Scientist: The target is a bacterial pyridoxamine 5'-phosphate oxidase N-terminal domain-containing protein.

Target sequence: MPSRRKTIELTDSEIDEYLASSHTLIIVSNGHSGFPHPMPMWYYADANRNCYCTTFAKSQKVKNWKRDPRASLLIESGEEYAELKGLVVYAQTEIVEDQEIVTETLVNINAKGRSLTKEQREKLKESVGGTASKRVVLKFIPQRFISWDHSKLGGRY

Starting minibinder: QKTLSEILFDIFLVMQKRMFKIFDSLADDGDDDDGDYYDYLYYVFLQIYNVIMKLVEAYEEANQ

Predicted structure:
């Protein structure tokens, strides 16, 4: 008999949908002083559920992930109890310095949720190209998911 | 004959490019930790753009 906790978990397809439809990912690194270092970021997710952010190479979060690659990620939504939804991801972080990958990731993040023409995509790529040398990609490779969707409770509280 | 949303996309690209130029220059002058703040300012910019674009797209949909 499934627990109440398991009945409100996201299925694999629902995780994919939530990762595809959300814009804000809270990314948490381990600070050198022992405090977690949280940041809100826009992100892109690939078909394997890897999440990608671009960030200034000169930042506290990059220092933290160079030292300790473990990450906690959070997506959440909803205002009313019956609408609350969340996804926690425990992940390993890869820092990618390749300039072409940084540019492509910037484009993918900006284009998320939109149908851009080839011309619009090229304009976007040109617009972000000048900043790529200052940035790295954070690739978050998921290891574990924890989720909840209160809409699955069916009004039972 | 561009839609309002197409015009705003073009303006967004210009604003983004200029903003990156400013932030990149400021980050060159600052500490390694300053990058988190400039990443946050970019996040705020994207949030504002997303809200504006959703409103414009809804207006265009309602007016065909």
């Amino acid at each position: 008999m499934p627990s109440r906790r398991k009945t409100i978990e996201l299925t694999d397809s629902e995780i994919d949908e939530y990762l595809a439809s959300s814009h804000t990912l809270i990314i948490v690194s381990n600070g050198h002083s022992g405090f977690p270092h949280p940041m809100p970021m826009w992100y892109y997710a690939d078909a394997n559920r890897n999440c990608y952010c671009t960030t200034f190479a000169k930042s506290q979060k990059v220092k933290n992930w160079k030292r300790d690659p473990r990450a906690s990620l959070l997506i959440e939504s909803g205002e009313e109890y019956a609408e609350l939804k969340g996804l926690v991801v425990y992940a390993q972080t890869e820092i990618v310095e390749d300039q072409e990958i940084v540019t492509e990731t910037l484009v993918n993040i900006n284009a998320k949720g939109r149908s851009l023409t080839k011309e619009q995509r090229e304009k976007l790529k040109e617009s972000v190209g000048g900043t790529a040398s200052k940035r790295v990609v954070l690739k978050f490779i998921p290891q574990r998911f924890i989720s909840w969707d209160h809409s699955k409770l069916g009004g039972r509280y | 004959q561009k839609t309002l949303s197409e015009i705003l996309f073009d303006i967004f690209l210009v604003m983004q490019k200029r903003m990156f130029k400013i932030f990149d220059s400021l980050a060159d002058d600052g500490d390694d930790d300053d990058g988190d703040y400039y990443d946050y300012l970019y996040y705020v910019f994207l949030q504002i753009y997303n809200v504006i674009m959703k409103l414009v797209e809804a207006y265009e949909e309602a007016n065909q």

Every structure and outcome here is a computed prediction, with nothing measured at the bench.

What does Tyr42→Asp do? This tyrosine, in the binder's second helix, hydrogen-bonds to target Asn110.

Colleague: Predicted affinity is essentially unchanged, so the parent stays. The aspartate gives up Asn110 and forms a salt bridge with target Arg135, perhaps an even trade.

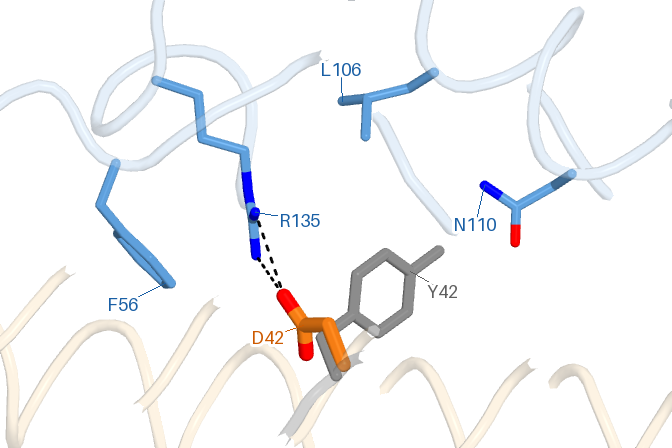
Tyr42→Asp, with the old side chain gray, the new one orange, and target Phe56, Leu106, Asn110 and Arg135 blue. Dashes in these pictures mark polar contacts in a single prediction; the description keeps to bonds found in a majority of the models.

Scientist: Farther along that helix, Glu57 forms a salt bridge with target Arg114. What about Glu57→Asp?

Colleague: Predicted affinity holds level, and the mutation is left behind. The shorter acid makes no lasting target contact, and binder Met53 also loses Arg114. Those contacts seem to contribute little.

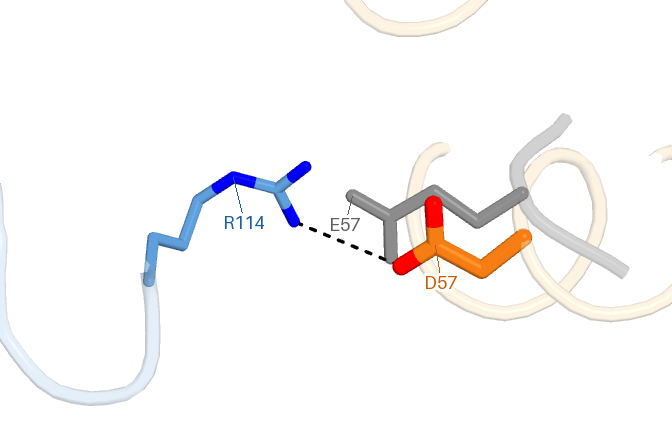
Glu57→Asp beside target Arg114.

Scientist: And Asp36→Tyr? Early in the second helix, Asp36 hydrogen-bonds to target His37 and the backbone of Gln60 and Lys61, pairs with Lys61's charge, and touches Met39 and Ser59.

Colleague: Predicted affinity is far lower, and the variant is dropped. It has no reliable placement on the target, so I can't describe new contacts. A compact carboxylate suits backbone NH groups beside a lysine, and a bulky neutral ring probably cannot substitute.

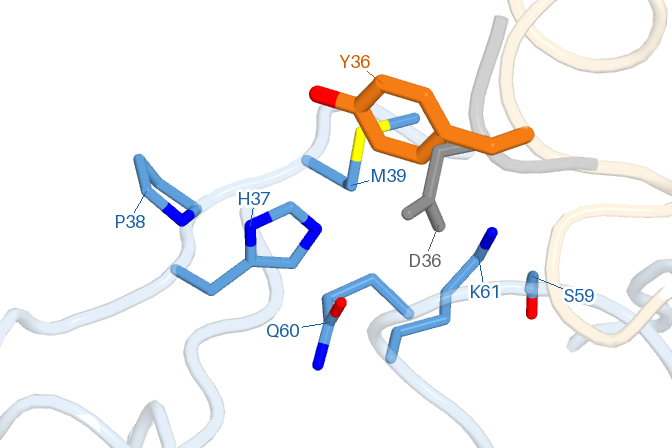
Asp36→Tyr superimposed on the parent's pose, near target His37, Met39, Ser59, Gln60 and Lys61.

Scientist: How about Asp36→Gly/Tyr43→Lys? Besides that aspartate, it replaces a second-helix tyrosine that hydrogen-bonds to target Thr24 and rests against Pro40, Met41 and Trp42.

Colleague: This gives much lower predicted affinity, again without a trustworthy pose, so we keep the parent. Glycine removes the carboxylate, while lysine brings charge to a largely nonpolar patch. Either or both could be responsible.

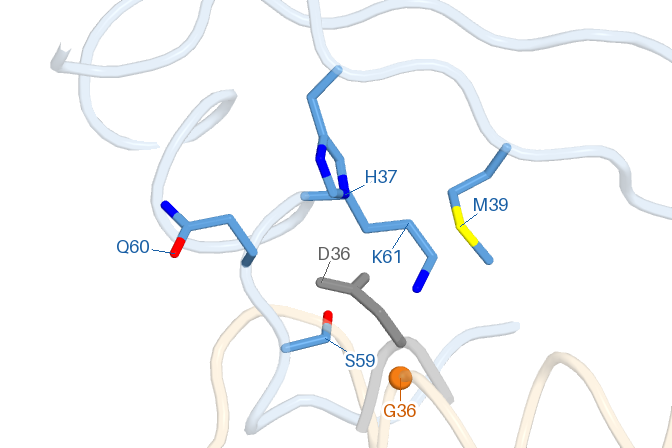
Asp36→Gly from the double variant, overlaid on the parent's pose near target His37, Gln60 and Lys61.

Scientist: Leu46, in the same helix, leans on target Trp42. What happens with Leu46→Tyr?

Colleague: Predicted affinity is lower, and leucine stays. Tyrosine keeps Trp42 and adds a hydrogen bond to target Asn110, but binder Phe23 loses target Phe56, while Met53 and Glu57 lose target Arg114. The larger ring may disturb how the helices sit.

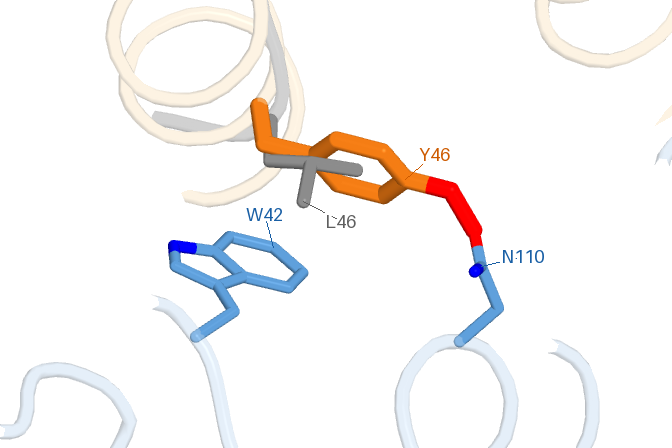
Leu46→Tyr with target Trp42 and Asn110.

Scientist: In the binder's first helix, Phe20 contacts target Val128, Thr131 and Arg135. What does Phe20→Trp give?

Colleague: About the same predicted affinity, so the parent stands. Tryptophan retains only Thr131, and binder Leu13 loses a hydrogen bond to target Ser127. The site apparently tolerates a bigger ring without rewarding it.

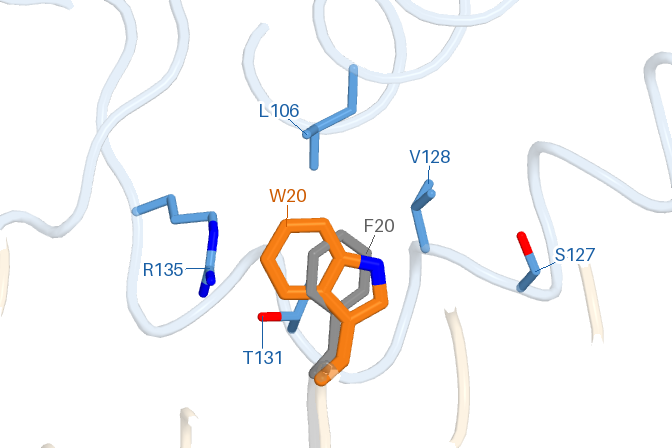
Phe20→Trp among target Leu106, Ser127, Val128, Thr131 and Arg135.

Scientist: And Leu13→Phe? This first-helix leucine lies against target Lys123, Leu124 and Ser127, with its backbone hydrogen-bonded to Ser127.

Colleague: The variant has lower predicted affinity and is set aside. Phenylalanine reaches target Gln120 and keeps Lys123 and Leu124, but loses Ser127. Distant contacts go too, including binder Asp32's bond to target Ser59, suggesting that the rigid ring nudges the whole binder.

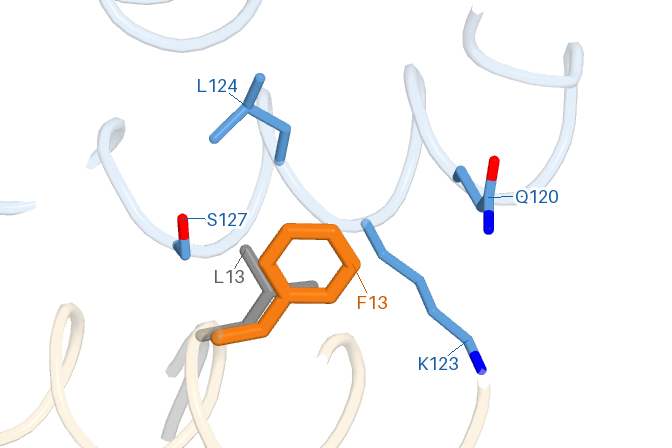
Leu13→Phe against target Gln120, Lys123, Leu124 and Ser127.

Scientist: What about that leucine in Leu13→Gln/Asp39→Gln? Asp39, in the second helix, touches target Met41, hydrogen-bonds to Thr55 and the Phe56 backbone, and forms a salt bridge with Lys61.

Colleague: Predicted affinity ends up far lower, and neither mutation is kept. The binder shifts: Gln13 hydrogen-bonds to target Arg114 and Ser127, while Gln39 merely touches target Trp42. Losing the aspartate's polar network is a plausible cause, though the pair prevents a firm assignment.

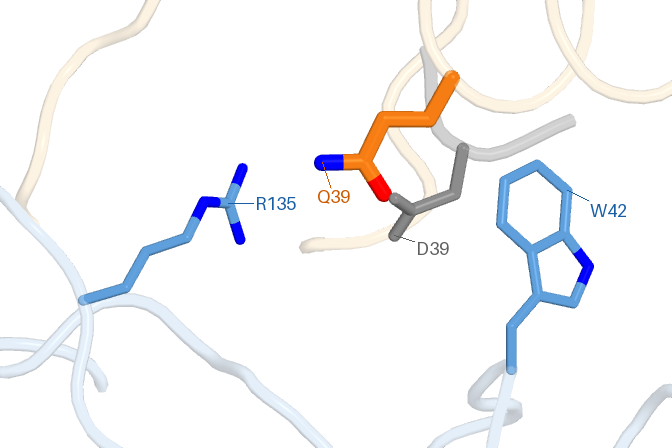
Asp39→Gln near target Trp42 and Arg135, with the parent superimposed on the variant's pose.

Scientist: Near the start of the second helix, Asp32 forms a salt bridge with target Lys63 and a backbone-to-backbone hydrogen bond with Ser59. How does Asp32→Gly fare?

Colleague: Predicted affinity is higher, making this the new parent. The salt bridge disappears, the backbone bond moves to target Gln60, and binder Asp28 gains a backbone hydrogen bond with target Lys58. Glycine's flexibility may let this stretch settle better against the target.

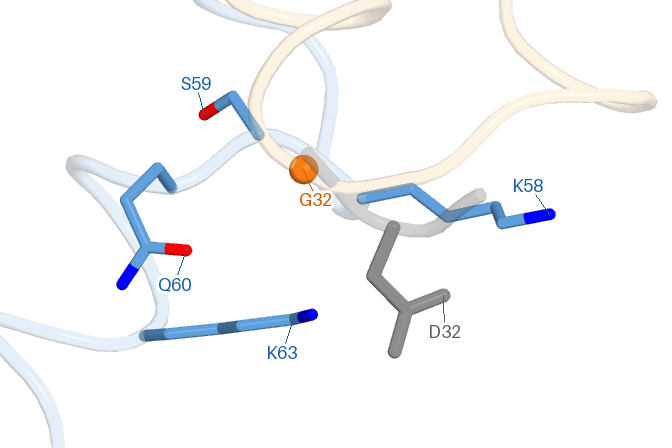
Asp32→Gly near target Lys58, Ser59, Gln60 and Lys63.

Scientist: With Gly32 in place, what does Leu13→Val do to the packing on target Lys123, Leu124 and Ser127?

Colleague: There is no appreciable change in predicted affinity, so leucine remains. Valine reaches only Lys123, while binder Lys17 picks up Ser127. Leucine's fuller packing seems dispensable.

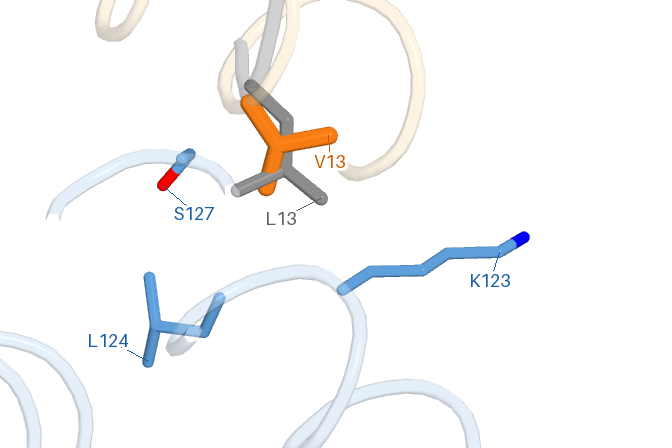
Leu13→Val facing target Lys123, Leu124 and Ser127.

Scientist: And Leu13→Arg/Gly35→Asn? Along with that leucine, it changes a second-helix glycine that only grazes target Phe56, Ser59 and Lys61.

Colleague: Together they give higher predicted affinity, and both enter the parent. Arginine keeps Lys123, Leu124 and Ser127, presumably using its long, flexible stem. Asparagine nestles against target Phe56, Lys58 and Ser59, possibly filling space that glycine leaves empty. Their separate shares are unknown.

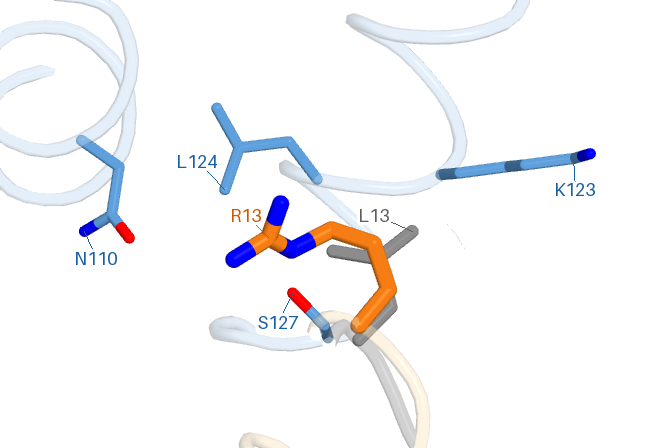
Leu13→Arg from the double variant, with target Asn110, Lys123, Leu124 and Ser127.

Scientist: Asn50, in the second helix, touches target Trp42. What comes of Asn50→Arg?

Colleague: Lower predicted affinity, so asparagine stays. Arginine keeps Trp42 and adds target His23, so the contacts don't explain the decline. Positive charge near target Arg114 might be unfavorable, but that is a guess.

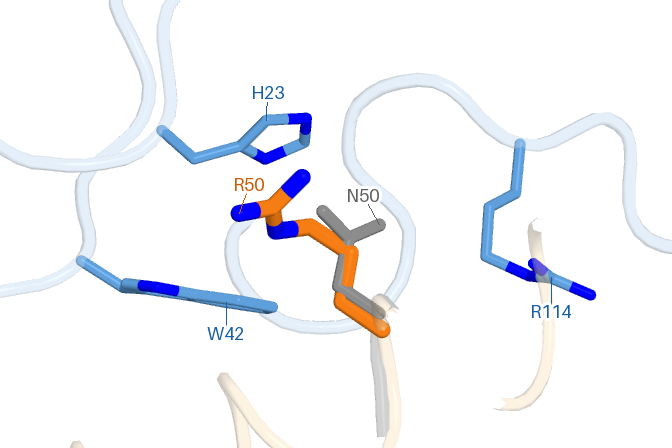
Asn50→Arg near target His23, Trp42 and Arg114.

Scientist: What about Phe12→His/Tyr43→Phe? Phe12, in the first helix, has no persistent target contact, while Tyr43 has its hydrogen bond to target Thr24 and the surrounding packing.

Colleague: Predicted affinity is comparable to the parent's, and the pair isn't adopted. His12 hydrogen-bonds to target Asn110. Phe43 cannot make the Thr24 bond but still sits against Thr24, Pro40, Met41 and Trp42. The mutations could be individually neutral or could offset each other.

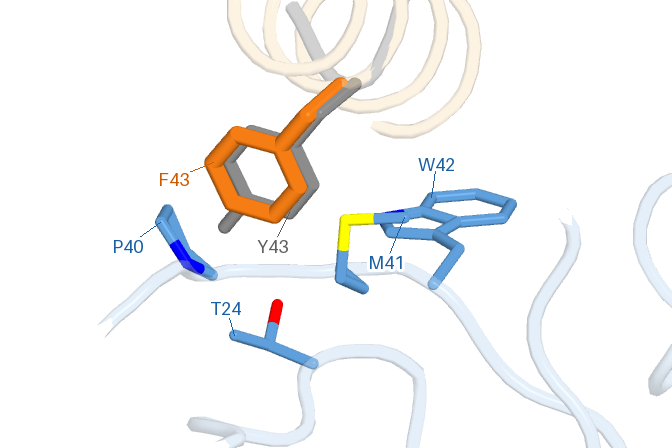
Tyr43→Phe from the double variant, against target Thr24, Pro40, Met41 and Trp42.

Scientist: Then what does Phe12→His do alone, starting from that unengaged phenylalanine?

Colleague: Predicted affinity again stays level, and so the parent is retained. Histidine bonds to target Asn110, but binder Asp10 loses its salt bridge with target Lys123, possibly cancelling the gain. Comparing these variants suggests that Tyr43's hydroxyl is expendable, at least alongside His12.

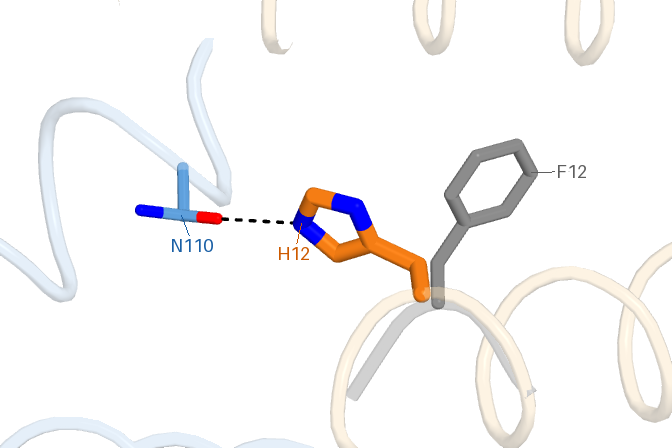
Phe12→His beside target Asn110.

Scientist: How does Phe9→Tyr/Leu46→Val fare? Phe9, early in the first helix, rests on target Leu116 and Gln120, and Leu46 on target Trp42.

Colleague: Predicted affinity is far lower, so both are discarded. Tyr9 keeps its partners and adds a hydrogen bond to the Gln120 backbone, and Val46 still touches Trp42. Binder Tyr38 loses target Phe56 and Tyr49 loses target Arg114, but that hardly explains so large a fall. Valine's poorer helix preference or the cost of burying a hydroxyl might contribute, though neither mutation is isolated.

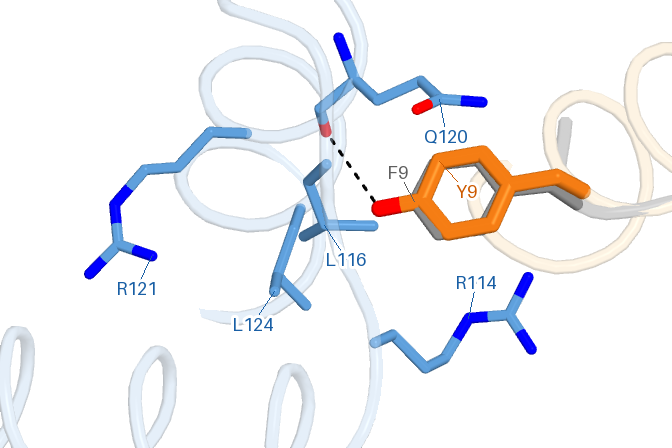
Phe9→Tyr from the double variant, near target Arg114, Leu116, Gln120, Arg121 and Leu124.

Scientist: And Arg13→Val/Phe23→Leu, both in the first helix? Arg13 lies along target Lys123, Leu124 and Ser127, while Phe23 just brushes target Phe56.

Colleague: The variant roughly matches the parent in predicted affinity and isn't carried forward. Val13 touches only Lys123, and Leu23 remains at the fringe of Phe56. This hints that Asn35 matters more than Arg13 in their joint gain, although Leu23 complicates the comparison.

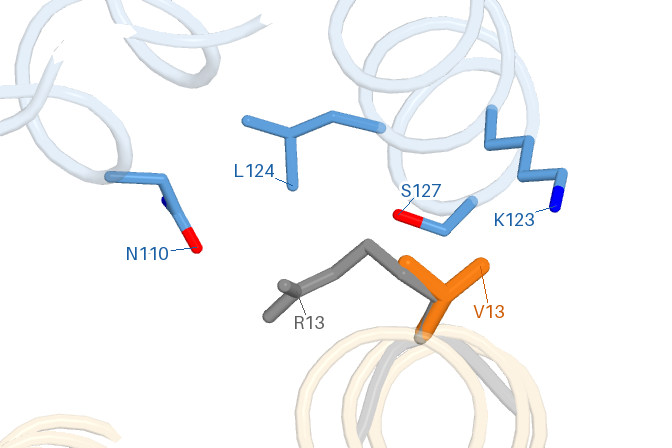
Arg13→Val from the double variant, with target Asn110, Lys123, Leu124 and Ser127.

Scientist: Gln47, in the second helix, hydrogen-bonds to target Trp42. What does Gln47→Thr change?

Colleague: Predicted affinity stays about where it is, and we keep glutamine. Threonine makes a hydrogen bond to Trp42 too, so a shorter polar side chain apparently serves.

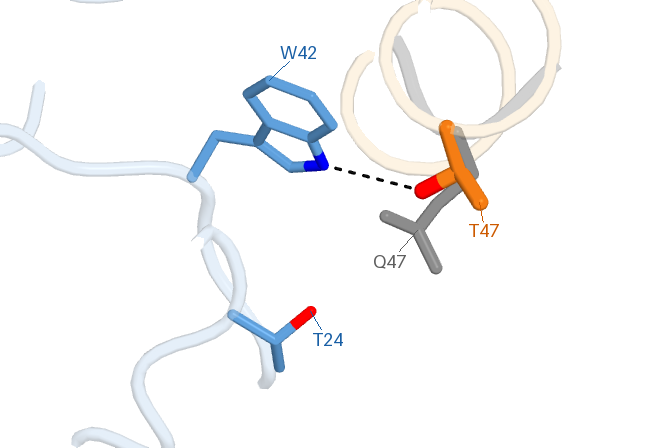
Gln47→Thr near target Thr24 and Trp42.

Scientist: Which design is best overall?

Colleague: The one carrying Leu13→Arg/Asp32→Gly/Gly35→Asn. Its predicted affinity is far higher than the starting design's, and its interface is modelled with confidence.

Final sequence: QKTLSEILFDIFRVMQKRMFKIFDSLADDGDGDDNDYYDYLYYVFLQIYNVIMKLVEAYEEANQ

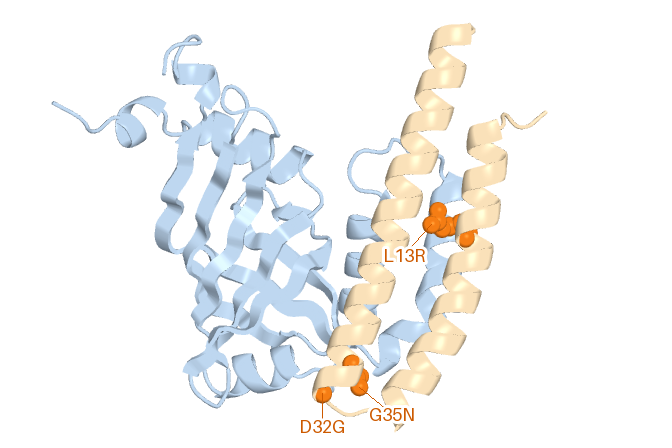
The final complex, with the target pale blue, the binder pale orange, and side chains that differ from the start as orange spheres.

Scientist: So what does this target want from a binder?

Colleague: The predictions favor a close fit against the target stretch from Thr55 to Lys61. Binder Asp36 and Asp39 offer short, acidic side chains to its backbone and to Lys61. Every variant replacing either has far lower predicted affinity, although only Asp36 is changed alone. Nearby, glycine is favored at binder position 32, and so is asparagine at 35, in combination with Arg13.

Around target Trp42, the predictions favor an aromatic ring at binder position 43, leucine at 46, and neutral polar residues at 47 and 50. The binder's first helix lays Phe9, Arg13 and Phe20 along the target from Leu116 to Thr131. Position 13 accepts leucine, valine or arginine, and 20 takes phenylalanine or tryptophan. Positions 12, 42 and 57 tolerate the substitutions tried.

The changes to avoid, as modelled, are removing either key aspartate, placing phenylalanine at 13, tyrosine at 46 or arginine at 50, and combining Tyr9 with Val46. An extra hydrogen bond alone is no assurance of higher predicted affinity.